# Swapping side chains on a nanobody against a bacterial deaminase-reductase domain

The target is a bacterial protein containing a bifunctional deaminase-reductase C-terminal domain, and the sequence here may cover just one domain.

Target sequence: MTRVLFDTASSLNGWIADEQNSLQWLFDVDGGTEPDASLLPQNASVLVEGSTTYEWLLRESDLLTHPDRWQEFHGDRPTFVFTRRSLPVPEGADVRFVSDDVRQAMPAIRDAAGEGDIWVVGGGDLAGQFLDAGELDEIAVSFAPVLLTGGAPLLPRRVEASSLRLVSATAAGQFARVVYRVERSG

The site spans helices, loops and strands. It mixes nonpolar target residues, such as Leu23, Phe27, Trp56 and Phe73, with polar ones, such as Gln24 and Glu60.

The binder is a 122-residue nanobody, with this starting sequence: QLQLVESGGGLVQAGGSLRLSCTASGFTFLMGWFRQGPGKEREFVASILSSGDLTYYADSVKGRFTISRDNAKNTLYLQMNSLKSEDTAVYYCATITDVLRVLLFGQFLSYWGKGTRVTVSS

Numbering runs sequentially along each chain and follows no antibody scheme. All structures and effects on binding come from computer prediction, not laboratory measurement. Each round compares one swap in the binder with the incumbent, the best design so far.

## Round 1: Leu104 to Trp

Is Leu104 to Trp a predicted gain, loss or wash?

Result: A wash. The nanobody cannot be placed reliably on the target with either residue, so there are no contacts to compare. The starting design remains the incumbent.

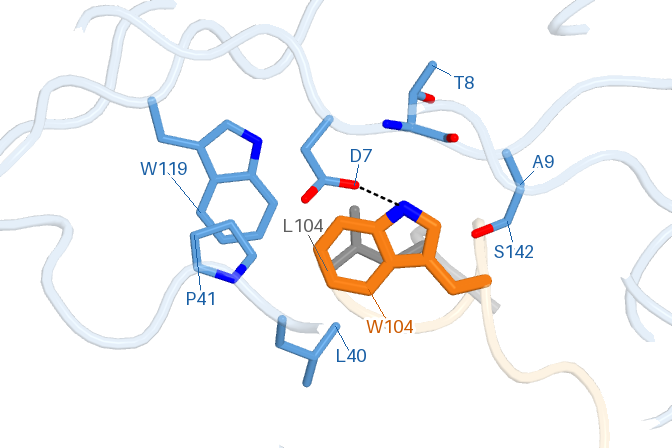
Leu104 to Trp, with the old side chain gray, the new one orange, and target residues, including Thr8, Leu40 and Trp119, blue. Dashes in these pictures mark polar contacts in a single prediction; the text follows the consensus of the predictions, so the two can differ.

## Round 2: Val102 to Ile

Does Val102 to Ile favor predicted binding or disfavor it?

Result: Neither, it seems. Adding a carbon to this branched side chain leaves the binder's placement uncertain, and the swap is dropped.

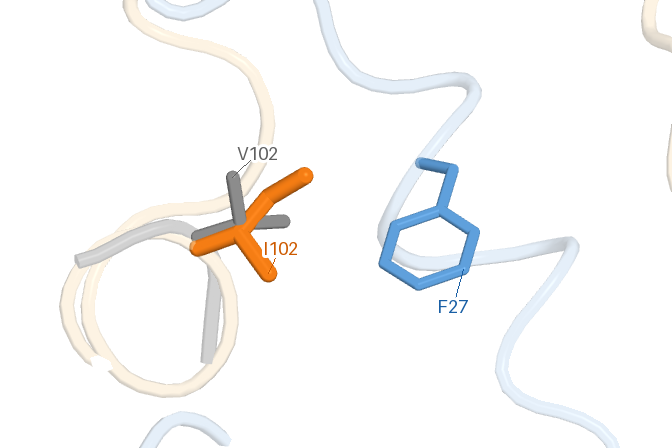
Val102 to Ile, shown with target Phe27.

## Round 3: Phe105 to Ala

Would Phe105 to Ala be a step backward?

Result: No, a predicted step forward. The binder now settles into a credible position, where Ala105 only grazes target Ala9, Leu40 and Ser142. Since alanine contributes so little contact, the benefit may come from removing a ring that gets in the way. Ala105 joins the incumbent.

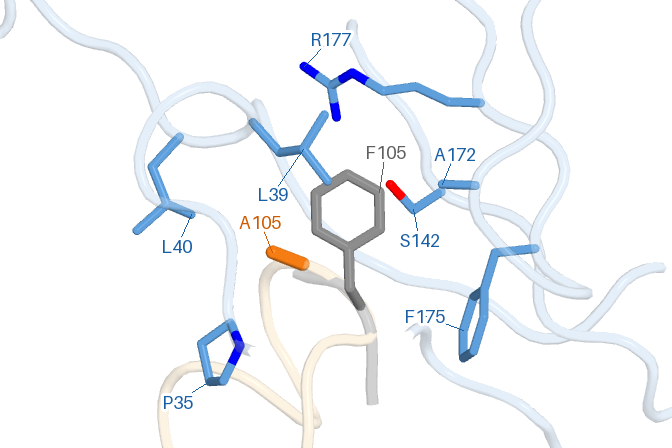
Phe105 to Ala, with target residues including Leu40, Ser142 and Phe175.

## Round 4: Ala94 to Trp

Is it true that Ala94 to Trp would leave binding unaffected?

Result: No, predicted binding drops sharply. Binder Ala94 rests against target Phe27, whereas with tryptophan the model finds no dependable arrangement. There is probably too little room for a double ring, and Ala94 stays.

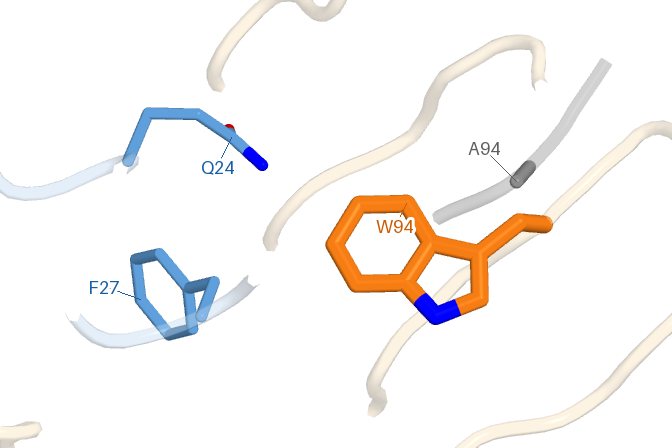
Ala94 to Trp, shown with target Gln24 and Phe27.

## Round 5: Gln107 to Ile

Would Gln107 to Ile make the binder better?

Result: Probably not; the prediction is worse. Binder Gln107 lies against target Pro35, Asp36 and Leu39 and hydrogen-bonds to the Asp36 backbone. Isoleucine, with no polar side-chain group, keeps only Pro35. Binder Ser50 also loses packing and hydrogen bonds with target Glu60, so the cost may lie partly in that distant change. The swap is not kept.

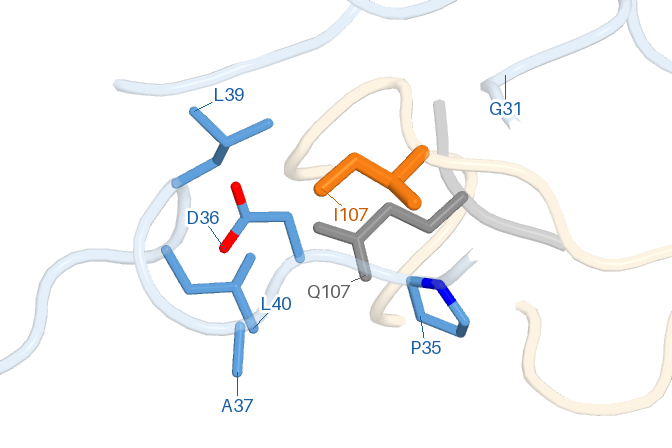
Gln107 to Ile, with target residues including Pro35, Asp36 and Leu39.

## Round 6: Ala94 to Ile

With Ala94 swapped to Ile, would the binder hold the target more firmly?

Result: No, it is predicted to hold about as firmly as before. Either residue touches target Phe27. That ring gains contact with binder Phe44 and loses it with binder Trp112, perhaps an even trade. The incumbent keeps Ala94.

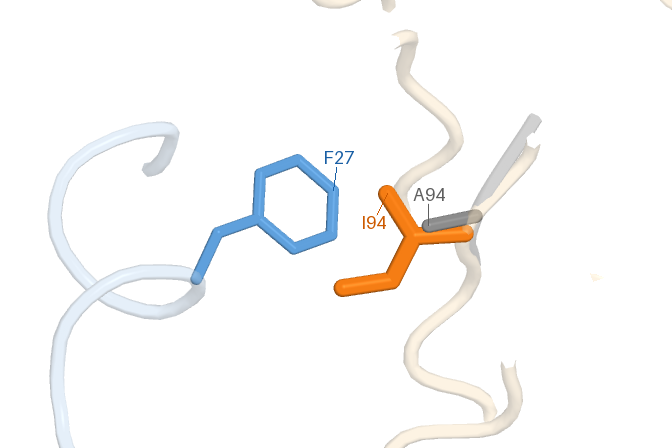
Ala94 to Ile, shown with target Phe27.

## Round 7: Leu30 to Thr

A quick check on Leu30 to Thr: gain, loss or wash?

Result: A large predicted loss. Binder Leu30 nestles against target Leu23 and Phe27, and with threonine the binder has no trustworthy placement. A shorter, more polar side chain probably covers this greasy patch poorly. Leu30 stays.

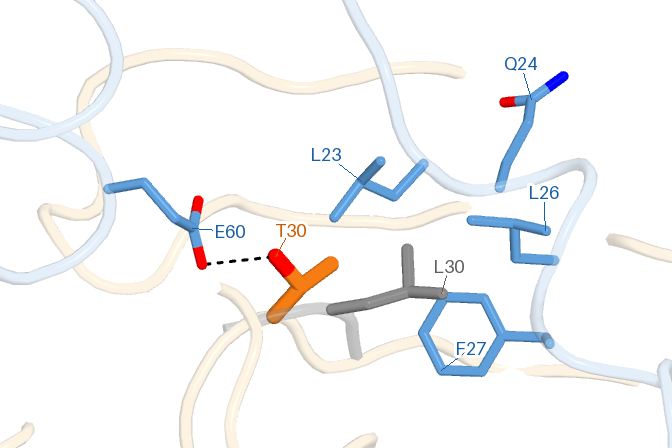
Leu30 to Thr, with target residues including Leu23, Leu26 and Phe27.

## Round 8: Ser50 to Asn

Does Ser50 to Asn favor binding or disfavor it?

Result: The prediction favors it. Binder Ser50 hydrogen-bonds to both the side chain and backbone of target Glu60. Asn50 still leans on Glu60 and bonds to it through its own backbone, but its side chain now bonds to the backbone of target Arg59. Binder Leu30 also picks up target Leu26. The longer amide may suit the spacing here better, and Asn50 is carried forward.

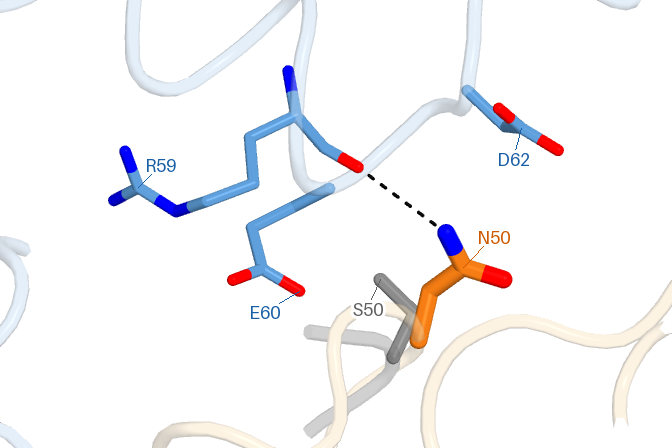
Ser50 to Asn, shown with target Arg59, Glu60 and Asp62.

## Round 9: Asp98 to Asn

Would Asp98 to Asn set this binder back?

Result: No, in the model it is more like standing still. Neither residue makes lasting contact with the target, which may be why removing the charge matters little. Asp98 stays.

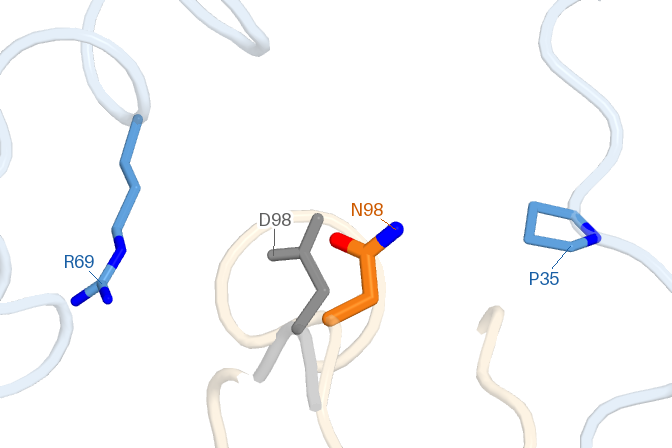
Asp98 to Asn, shown with target Pro35 and Arg69.

## Round 10: Val99 to Pro

Is it true that Val99 to Pro would make no difference to binding?

Result: No, binding is predicted to rise. Binder Val99 touches target Trp56, while proline meets target Phe73 instead. Binder Leu49 takes up target Trp56 and Ser22, and binder Ser47 reaches target Phe27, although contacts with target Leu26 and Val29 are lost. Proline restricts the backbone and may hold the loop in a shape that fits these aromatic residues. Pro99 is kept.

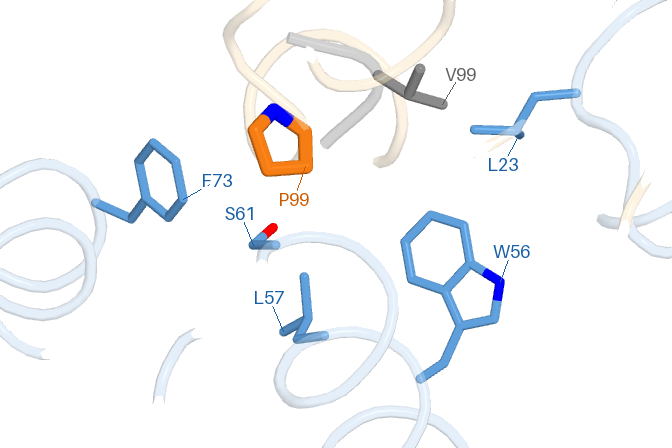
Val99 to Pro, with target residues including Trp56, Leu57 and Phe73.

## Round 11: Tyr56 to Leu

Would Tyr56 to Leu improve the binder?

Result: Probably not; it looks worse in the model. Binder Tyr56 spreads across target Gln20, Ser22 and Gln24, while leucine merely brushes Gln24. The binder shifts, and its Phe29 and Leu30 leave target Leu23. The broad, hydroxyl-bearing ring seems better suited to this polar stretch, and Tyr56 stays.

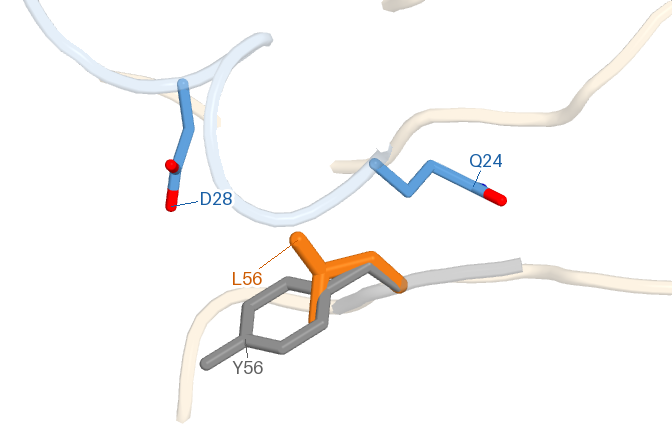
Tyr56 to Leu, with the old binder laid onto the new pose and target Gln24 and Asp28 drawn.

## Round 12: Leu30 to Glu

Would Leu30 to Glu give the binder a firmer hold?

Result: No, the predicted hold is far weaker. Glutamate keeps leucine's contacts with target Leu23 and Phe27 and adds hydrogen bonds to target Ser22 and the Leu23 backbone. Binder Arg42 even gains a salt bridge to target Asp28. However, binder Ser47 loses target Phe27, and binder Leu49 loses target Ser22 and Trp56. Burying a charge against nonpolar residues probably costs more than the new bonds repay. Leu30 stays.

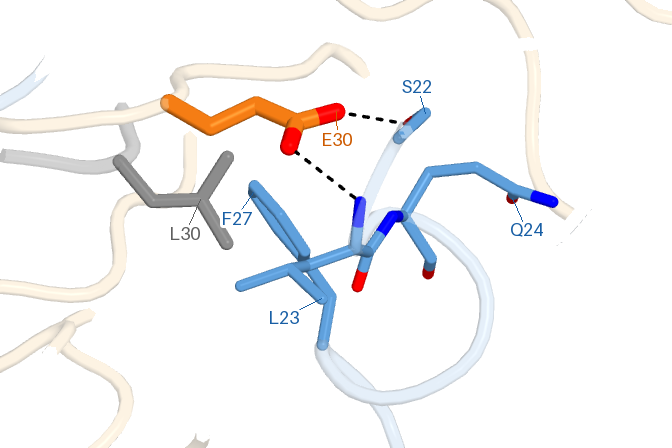
Leu30 to Glu, shown with target Ser22, Leu23, Gln24 and Phe27.

## Round 13: Gln107 to Ile

On the present incumbent, is Gln107 to Ile a gain, loss or wash?

Result: A predicted gain. Binder Gln107 touches target Asp36 and Leu39 and bonds to the Asp36 backbone, while isoleucine finds no stable partner, so local contacts do not explain the gain. Elsewhere, binder Phe34 and Leu100 gain target Asp28 and His74, respectively, while binder Asn50 loses its bond to target Arg59 and binder Val102 leaves target Leu26.

Ile107 is kept. The same swap loses in round 5, without Asn50 and Pro99, so its effect appears to depend on the rest of the binder.

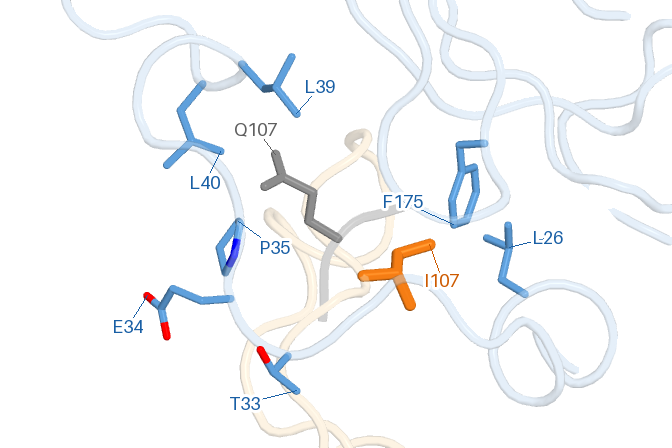
Gln107 to Ile, with target residues including Pro35, Leu39 and Leu40.

## Round 14: Leu100 to Gln

Does Leu100 to Gln help binding or hinder it?

Result: It is predicted to hinder it. Binder Leu100 sits against target Phe73, His74 and Val121. Glutamine touches target Leu57 and Phe73 and hydrogen-bonds to target His74 and the Arg69 backbone, but gives up Val121. The binder's own Phe27 also loses target Phe73. The added hydrogen bonds seem a poor exchange for nonpolar packing, and Leu100 stays.

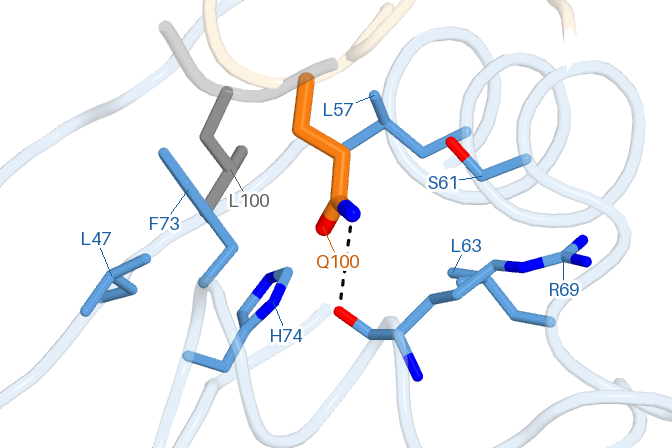
Leu100 to Gln, with target residues including Leu57, Arg69, Phe73 and His74.

## Round 15: Leu104 to Ala

Would Leu104 to Ala be a step backward?

Result: Yes, predicted binding worsens. Both residues touch target Trp119, and alanine adds backbone-to-backbone hydrogen bonds with target Thr8 and Ala9. Its methyl group presumably covers less of the tryptophan ring, however, and binder Leu49 and Leu54 lose target Ser22 and Glu60, respectively. Leu104 stays.

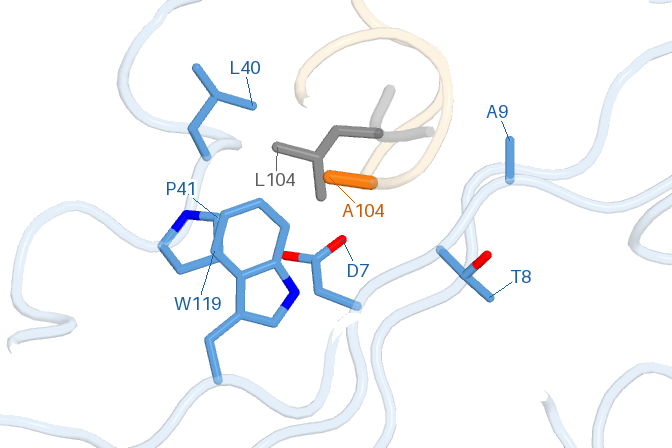
Leu104 to Ala, with target residues including Thr8, Ala9 and Trp119.

## Round 16: Ala94 to Ile

Is it true that Ala94 to Ile would leave this incumbent's binding unaffected?

Result: No, predicted binding falls steeply. Isoleucine still meets target Phe27, but the interface rearranges. Binder Phe29 and Leu30 lose target Leu23, while target Gln24 trades binder Phe44 for binder Leu30, Ser47 and Leu49. With Asn50, Pro99 and Ile107 present, the binder seems less able to absorb the bulk it tolerates in round 6. Ala94 stays.

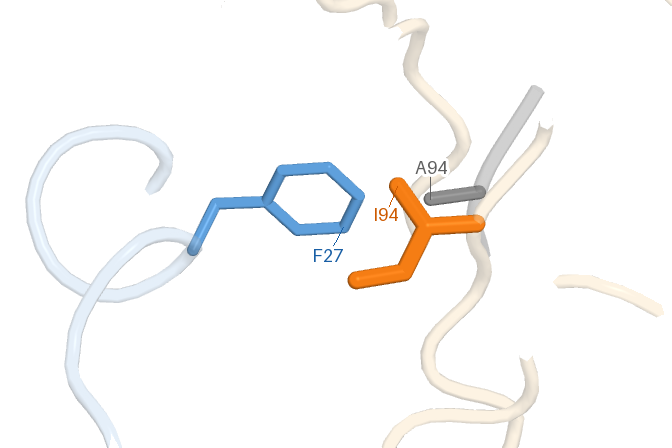
Ala94 to Ile, shown with target Phe27.

## Round 17: Phe29 to Tyr

Would Phe29 to Tyr make the binder better?

Result: Probably not; the prediction is far worse. Binder Phe29 fits against target Leu23, Trp56 and Glu60, whereas tyrosine retains only Glu60. Binder Leu30 loses target Leu23 too. The added hydroxyl probably fits poorly beside the nonpolar residues and displaces the ring. Phe29 stays.

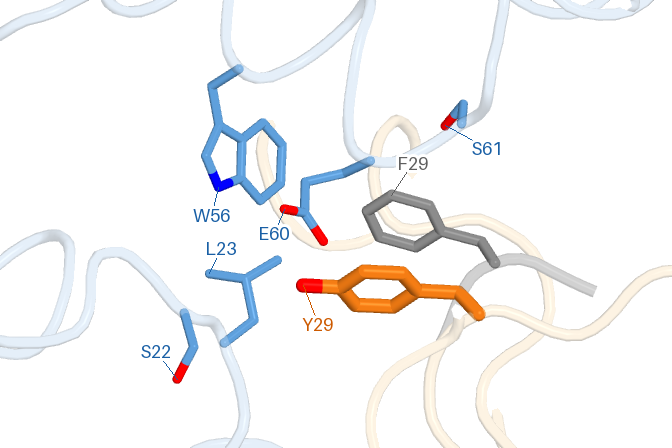
Phe29 to Tyr, with target residues including Leu23, Trp56 and Glu60.

## The final design

The best design is the incumbent from round 13, carrying Ser50 to Asn, Val99 to Pro, Phe105 to Ala and Gln107 to Ile. It is predicted to be far better than the start, with moderate confidence in its interface.

Final sequence: QLQLVESGGGLVQAGGSLRLSCTASGFTFLMGWFRQGPGKEREFVASILNSGDLTYYADSVKGRFTISRDNAKNTLYLQMNSLKSEDTAVYYCATITDPLRVLLAGIFLSYWGKGTRVTVSS

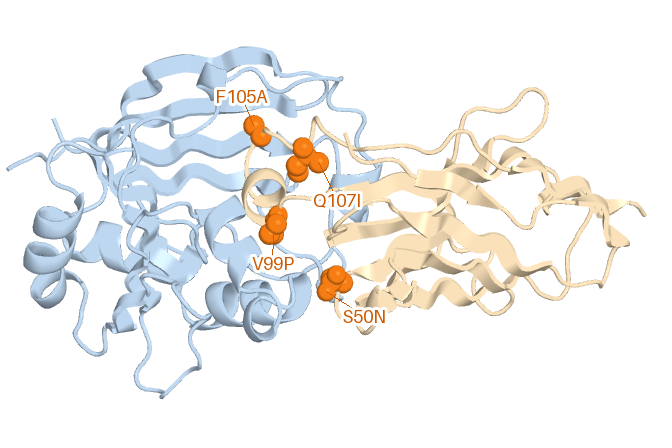
The final complex, with the target pale blue, the binder pale orange and the side chains that differ from the start as orange spheres.

## What this target wants from a binder

The predictions favor a closely fitted nonpolar core. Binder Phe29 and Leu30 together cover target Leu23, Phe27 and Trp56, with a small alanine at binder position 94 beside target Phe27. Binder Pro99 and Leu100 meet target Phe73, and binder Leu104 covers target Trp119.

At the polar parts of the site, the predictions favor tyrosine at binder position 56, across target Gln20, Ser22 and Gln24, and asparagine at position 50, beside target Glu60. Binder position 105 does better with alanine than phenylalanine, while isoleucine at 107 helps only in the design that already has Asn50 and Pro99.

The predictions argue against adding polarity at binder positions 29, 30 and 100, adding bulk at 94, or trimming 56 and 104. They also caution against trading nonpolar packing for extra hydrogen bonds, or assuming that a swap behaves alike in different incumbents.